# Changes to an antibody Fv against a YrhB domain-containing protein

Target, a YrhB domain-containing protein from Alphaproteobacteria: MLTQDDAVALAKQHVFRLDPDFVVYAEPIVSGDFGWVFGYESNEFLRTENSGDMLAGNAPLLVERQTGAIHTLGTASPVEFYVENYLRTGDPHSSDCD

Starting Fv, numbered sequentially along each chain: VH: QVQLQQSGAEVKKPGESLKISCKGSGYTFTNFLIGWVRQMPGKGLEWMGIIDPKYSDIRYSPSFQGQVTISADKSISTAYMQWSSLKASDTAMYYCARVAFYVTRKGYYYGTYAFDIWGQGTMVTVSS VL: DIQMTQSPSTLSASVGDRVTITCRASQSIYDALAWYQQKPGKAPKLLIYQASTLQSGVPSRFSGSESGTEFTLTISSLQPDDFATYYCQQSYLGTITFGQGTKLEIK

A model of the two together, with the target as the first chain:
Amino acid sequence: MLTQDDAVALAKQHVFRLDPDFVVYAEPIVSGDFGWVFGYESNEFLRTENSGDMLAGNAPLLVERQTGAIHTLGTASPVEFYVENYLRTGDPHSSDCD
Amino acid sequence: QVQLQQSGAEVKKPGESLKISCKGSGYTFTNFLIGWVRQMPGKGLEWMGIIDPKYSDIRYSPSFQGQVTISADKSISTAYMQWSSLKASDTAMYYCARVAFYVTRKGYYYGTYAFDIWGQGTMVTVSS
Amino acid sequence: DIQMTQSPSTLSASVGDRVTITCRASQSIYDALAWYQQKPGKAPKLLIYQASTLQSGVPSRFSGSESGTEFTLTISSLQPDDFATYYCQQSYLGTITFGQGTKLEIK
């Protein structure tokens, strides 16, 4: 079973592969039995606070507690919408109704 | 540089269909949401809906659910809004805007949306 | 159903004045608030996001603050270019609502 520190480390590896400048906010947006949801940002923005360097539209990452698998969520709806879709169907972007 | 170019003004009659477009350039289209905002003559701004072009995730304002259709074609960096049957009360300025998502630093709620780049607007006039 | 109430509806002020425009949310929205400026015949322009963060290229005389459910846009020294209608916009829990606007007129 993963700890939160394990999940942060996995998320960091994931975003680093997307871009070496990306960093993960260590405090999760939401967590539960399923795991954790993390946001991330460019290191350049965090250092400069220039809005031009800010990542905009970067989707949060769900890290599974049991496996460490990572799912990219979306930004068009609240995080709980994507988490509920994930829990129900295994796909955060499912169009299935509740 | 970063631009949203909207299709031109439209003069229509009640009952006609209409599809207006919003083309993004100067940025990676699938990295941002596109939002639509109505402004009736002399009135304020009303959010109509947003689309995530990457996943085709669409969310409508409750006031506009079922009234319009929002779509996107990411292969040409273009978002659309369409009406199947226009009404005189649809007379308004329609803006598309790039919607930036900012992850909150507080850690217990999702983040914020801001409309950081706006199209020039499409004036739609519906009259009999 | 988050309602955003702006006040005042119209504000008259002189060049050099400190101007304050208020937006009140019907419930807690934390910092999920942005401010826009719109001049006649033009698209809105983003001024401030996340309640207090100034958008790139916006003059530093603009600032935003929050206290509870009350959000304030301040112009520290009004300039002629600041004639416009100002809107707040909330985005808490995926909903998006604009305030009804505040028209800033020069005396």

Nothing was measured in a laboratory; every structure and outcome was a computed prediction.

## Light-chain Y49→F

With light-chain Y49→F, affinity for the target was predicted to rise. This framework residue lay against target S51 and M54 both before and after, suggesting that the ring was useful and its hydroxyl unnecessary. Elsewhere, heavy-chain F101 gained packing against target G57, while heavy-chain I50 lost it at target A76. This candidate became the template, the best design so far and the basis for further changes.

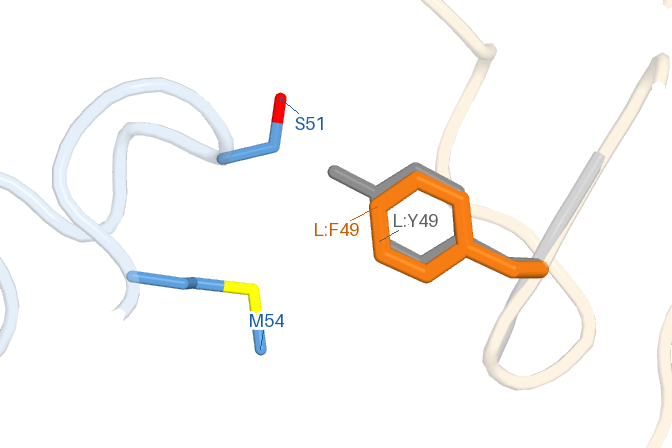
Light-chain Y49→F near target S51 and M54 (blue), with the old side chain (gray) overlaid on the pose of the new one (orange). Throughout, dashed lines are the polar contacts of just the one model drawn; the description keeps to bonds found in a majority of the models.

## Heavy-chain R59→L

The modelled interaction suffered with heavy-chain R59→L. In CDR-H2, arginine had hydrogen-bonded to the backbone of target A76 and rested against S77. Leucine, whose side chain cannot form that bond, only grazed both. The template kept arginine.

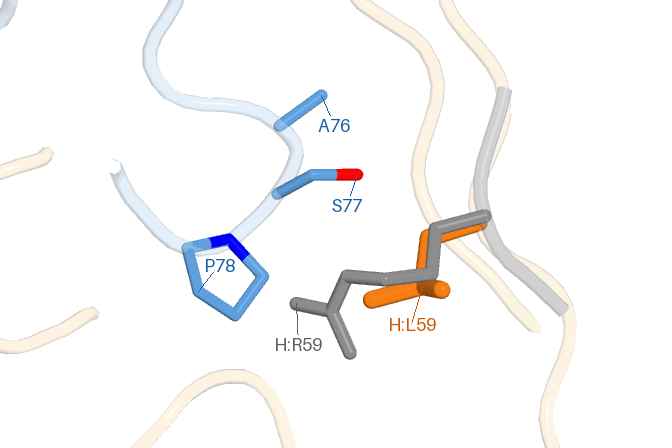
Heavy-chain R59→L beside target A76, S77 and P78.

## Heavy-chain Y55→R

The heavy-chain Y55→R candidate looked like a worse binder than the template in the prediction. The CDR-H2 tyrosine had leaned on target H93. Arginine kept that contact, reached target G74, and hydrogen-bonded to H93 and the L73 backbone. These additions did not explain the decline, though losing the broad aromatic ring may have outweighed them.

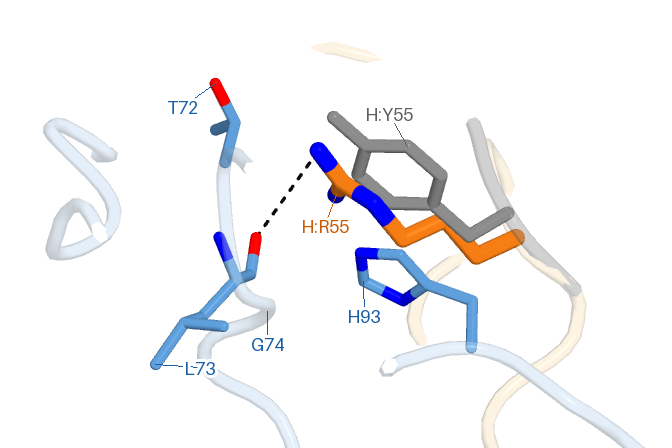
Heavy-chain Y55→R with target L73, G74 and H93.

## Light-chain L93→I

With light-chain L93→I, affinity was expected to hold steady. Both isomers merely brushed target P78 from CDR-L3, so moving the side chain's branch point probably had little to disturb. The change was not kept.

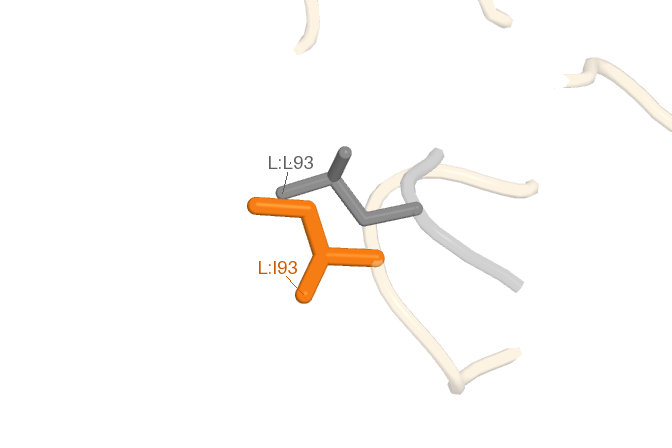
Light-chain L93→I, with no target residue near enough to be drawn.

## Heavy-chain Y55→H

The computed interaction weakened with heavy-chain Y55→H. Histidine still met target H93 and added a hydrogen bond to it, while heavy-chain F101 lost its packing against target G57. As with arginine, extra polar bonding seemed a poor substitute for tyrosine's larger ring.

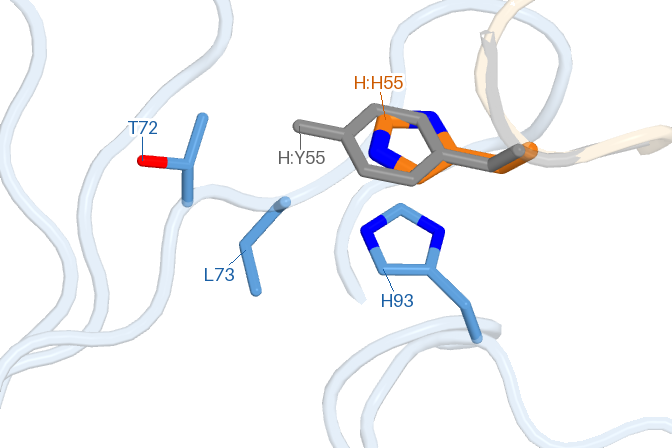
Heavy-chain Y55→H near target T72, L73 and H93.

## Heavy-chain F101→W / light-chain L93→G

The candidate with heavy-chain F101→W / light-chain L93→G was predicted to bind better than the template. In CDR-H3, tryptophan preserved phenylalanine's backbone-to-backbone hydrogen bond with target G57 and its packing against G57 and T75, and the larger ring also reached N58. Light-chain G93, like leucine before it, hardly met target P78. The contacts pointed toward tryptophan, but neither change was tested alone, so the gain belonged to the pair. Both entered the template.

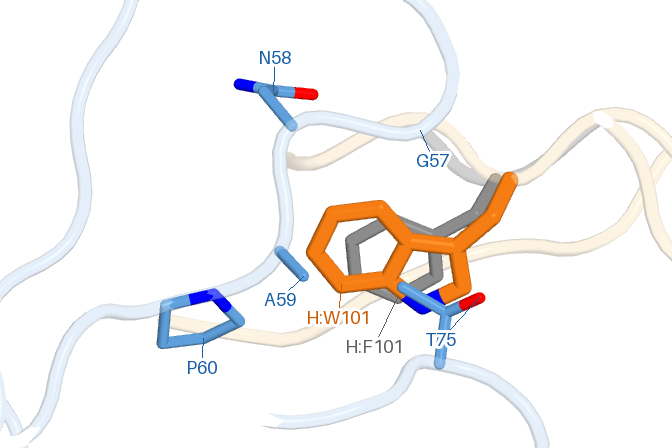
Heavy-chain F101→W among target G57, N58, P60 and T75.

## Heavy-chain W101→Y

With heavy-chain W101→Y, predicted affinity fell. Tyrosine retained the backbone bond and the packing against target G57 and T75, but lost N58. This supported the idea that the site rewarded the reach of a double ring, and tryptophan stayed.

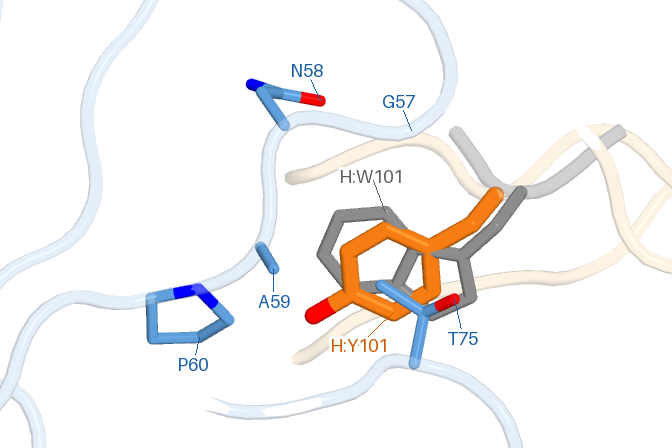
Heavy-chain W101→Y among target G57, N58, P60 and T75.

## Heavy-chain L33→N

The modelled interaction suffered greatly with heavy-chain L33→N. The CDR-H1 leucine had covered target T75 and A76, whereas asparagine offered only a hydrogen bond to T75. Packing also disappeared between heavy-chain D57 and target Y82, and between heavy-chain Y102 and target L55. A polar amide apparently could not replace a nonpolar side chain against the methyl-bearing threonine and alanine.

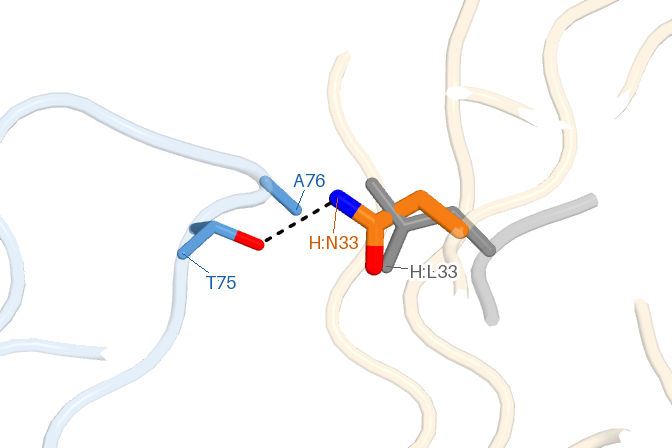
Heavy-chain L33→N beside target T75 and A76.

## Heavy-chain Y102→I

The heavy-chain Y102→I candidate was computed to be a worse binder than the template. The CDR-H3 tyrosine had spanned target M54, L55 and A56, but isoleucine reached only M54. Neighbouring heavy-chain W101 also lost its backbone bond and packing with target G57. New contacts elsewhere, to target G57 and S51, evidently did not compensate. The shorter, branched side chain probably fitted this loop less well than a flat ring.

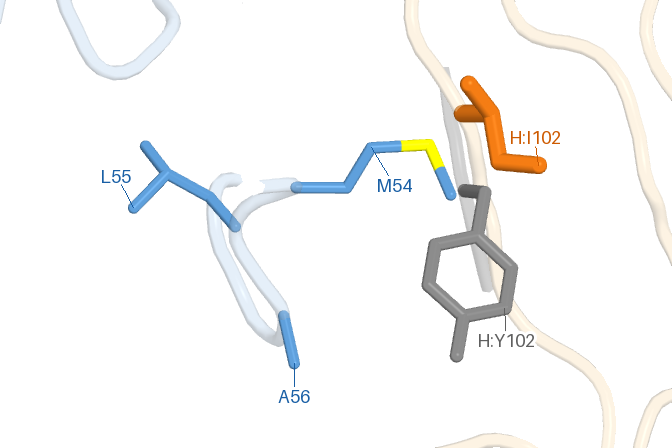
Heavy-chain Y102→I near target M54, L55 and A56.

## Heavy-chain Y102→H

With heavy-chain Y102→H, predicted affinity stayed about level. Histidine remained against target M54 and A56 and exchanged packing at L55 for a hydrogen bond to its backbone. The light chain also gained contacts with target S51 and M54. A smaller ring seemed sufficient when it engaged the same stretch of loop, but the template retained tyrosine.

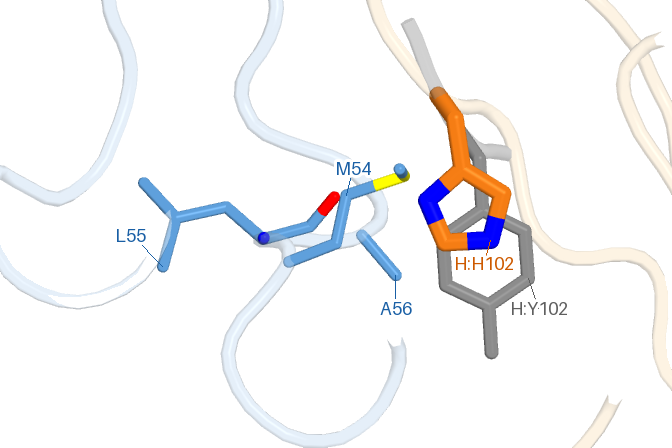
Heavy-chain Y102→H near target M54, L55 and A56.

## Heavy-chain V103→L

The computed interaction benefited from heavy-chain V103→L. In CDR-H3, valine had only skimmed target Y40, M54 and N58. Leucine, longer by one carbon, settled against target Y25 and G39, probably filling space that valine had left open. The change joined the template.

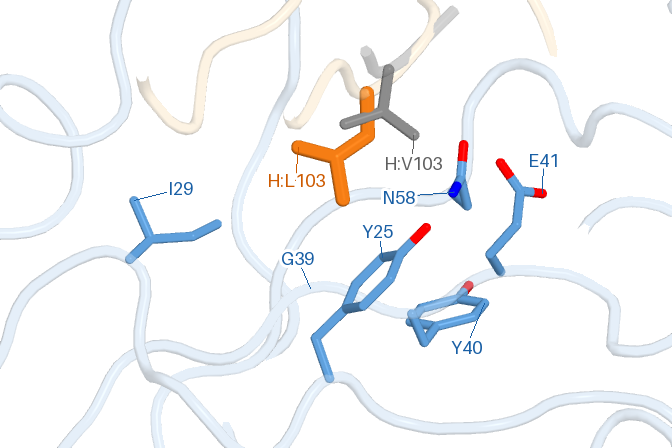
Heavy-chain V103→L with target Y25, G39, Y40 and N58.

## Heavy-chain L33→G

The heavy-chain L33→G candidate looked like a far worse binder than the template in the prediction. Without a side chain, the position scarcely reached target T75 and lost A76. Heavy-chain W101 lost its bond and packing with target G57, and heavy-chain Y102 its packing with target L55. Despite some new contacts elsewhere, the result suggested that leucine also helped to seat CDR-H3.

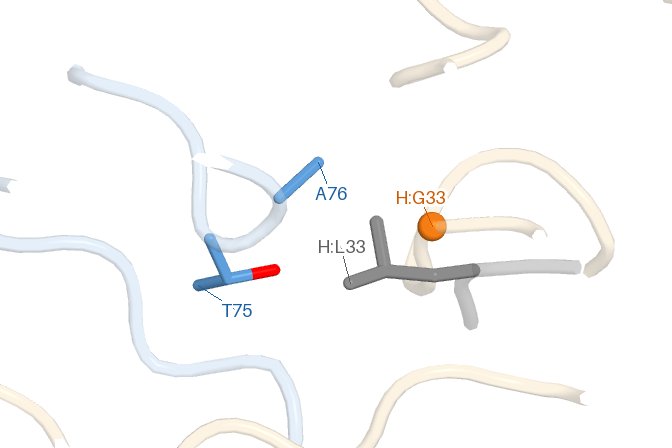
Heavy-chain L33→G beside target T75 and A76.

## Heavy-chain Y102→D

With heavy-chain Y102→D, affinity was predicted to fall sharply. The complex could not be modelled reliably, so aspartate's contacts remained unknown. A short, charged group was plausibly ill suited to the largely nonpolar target M54, L55 and A56 that tyrosine had covered.

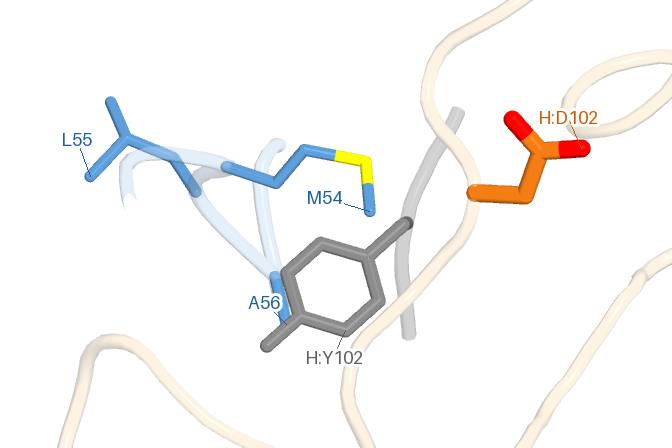
Heavy-chain Y102→D with target M54, L55 and A56.

## Heavy-chain D57→Y

The modelled interaction was essentially unaffected by heavy-chain D57→Y. The CDR-H2 aspartate had hydrogen-bonded to target Y82 and H93. Tyrosine instead lay against target A76, S77 and F81 and hydrogen-bonded to S77. One set of contacts may have balanced the other, and the template kept aspartate.

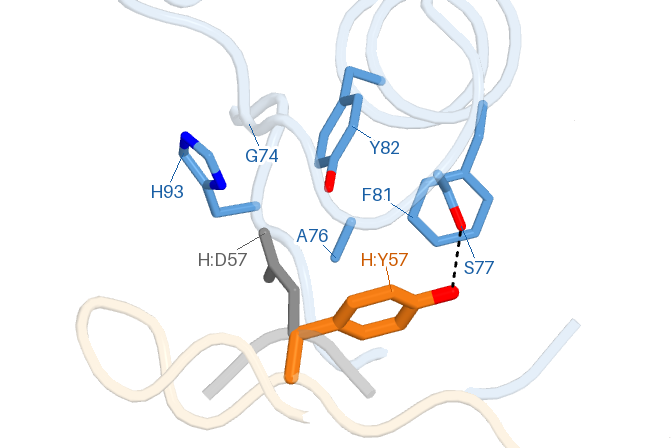
Heavy-chain D57→Y among target A76, S77, F81, Y82 and H93.

## Heavy-chain R59→H

The heavy-chain R59→H candidate was predicted to bind neither better nor worse than the template. Histidine gave up the packing against target S77 but preserved the hydrogen bond to the A76 backbone. Set beside the leucine result, this suggested that the bond mattered more than arginine's length or charge. The change was not adopted.

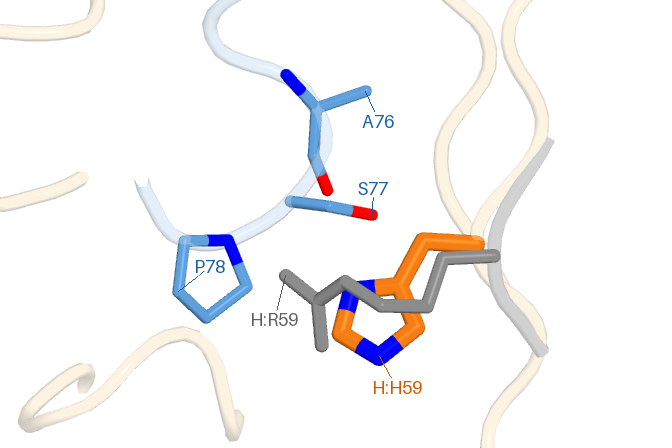
Heavy-chain R59→H beside target A76, S77 and P78.

## Heavy-chain D57→G

With heavy-chain D57→G, computed affinity held steady. Glycine lost the bonds to target Y82 and H93 and made only glancing contact with A76. Those bonds therefore seemed to contribute little overall, perhaps because water could satisfy the same groups. The template was unchanged.

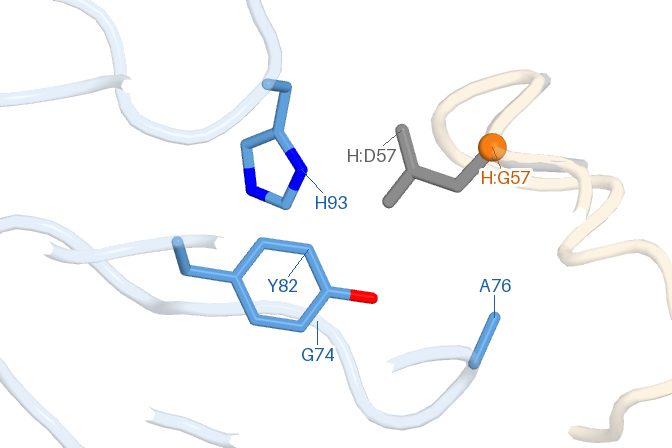
Heavy-chain D57→G with target A76, Y82 and H93.

## Heavy-chain L33→R

The predicted interaction suffered severely with heavy-chain L33→R. Arginine still covered target T75 and A76 and added a hydrogen bond to T75. However, heavy-chain D57 lost its bond to target Y82, and light-chain F49 its packing against target M54. Accommodating a long, charged side chain in leucine's place was probably costly.

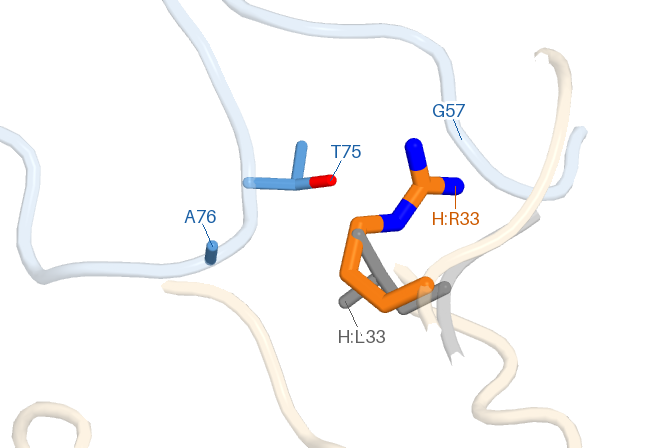
Heavy-chain L33→R near target G57, T75 and A76.

## Heavy-chain D57→T

The heavy-chain D57→T candidate was modelled as binding about as well as the template. Threonine traded the bonds to target Y82 and H93 for packing against A76 and F81, again suggesting a tolerant position. Aspartate was retained.

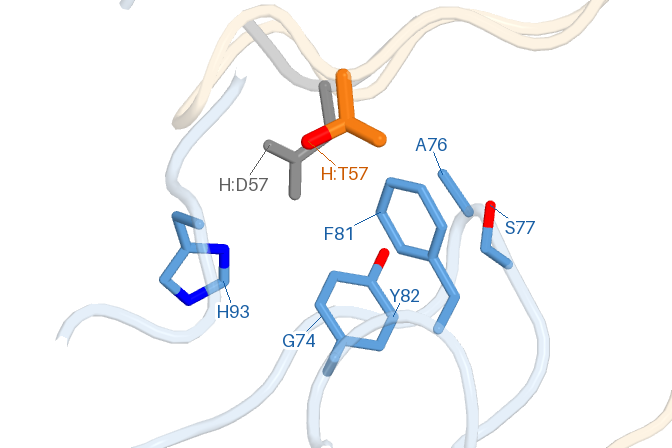
Heavy-chain D57→T among target A76, F81, Y82 and H93.

## Heavy-chain F101→W / V103→L with light-chain Y49→F / L93→G

The best design overall carried these four changes: VH: QVQLQQSGAEVKKPGESLKISCKGSGYTFTNFLIGWVRQMPGKGLEWMGIIDPKYSDIRYSPSFQGQVTISADKSISTAYMQWSSLKASDTAMYYCARVAWYLTRKGYYYGTYAFDIWGQGTMVTVSS VL: DIQMTQSPSTLSASVGDRVTITCRASQSIYDALAWYQQKPGKAPKLLIFQASTLQSGVPSRFSGSESGTEFTLTISSLQPDDFATYYCQQSYGGTITFGQGTKLEIK

It was predicted to bind far better than the starting Fv, and its interface was modelled with confidence.

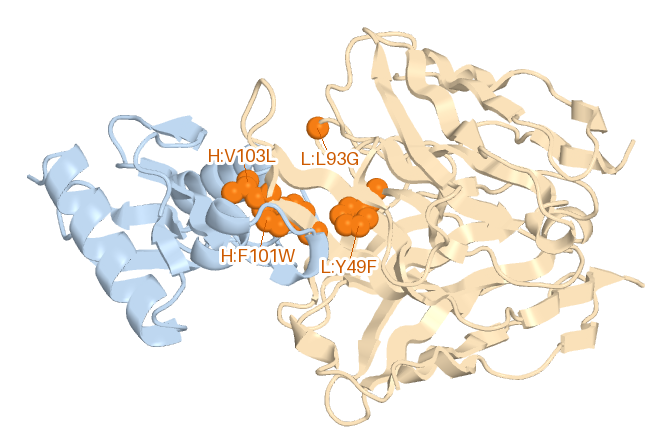
The whole final complex, with the target pale blue, the binder pale orange and the changed side chains as orange spheres.

## What the predictions favored

CDR-H3 carried much of the interface. The predictions favored a large aromatic at heavy-chain 101 against target G57, N58, P60 and T75; tyrosine or histidine at heavy-chain 102 along target M54 to A56; and leucine over valine at heavy-chain 103, reaching target Y25 and G39. Heavy-chain R105, Y109 and Y113 also made contacts but were never varied.

Outside that loop, they favored nonpolar leucine at heavy-chain 33 against target T75 and A76, tyrosine at heavy-chain 55 beside target H93, a hydrogen-bond donor at heavy-chain 59 for the target A76 backbone, and phenylalanine at light-chain 49 against target M54. Heavy-chain 57 tolerated every replacement tried.

The changes most strongly disfavored were a polar, charged or absent side chain at heavy-chain 33 and aspartate at heavy-chain 102. Replacing a well-fitted nonpolar or aromatic residue with one that added a hydrogen bond never improved predicted binding.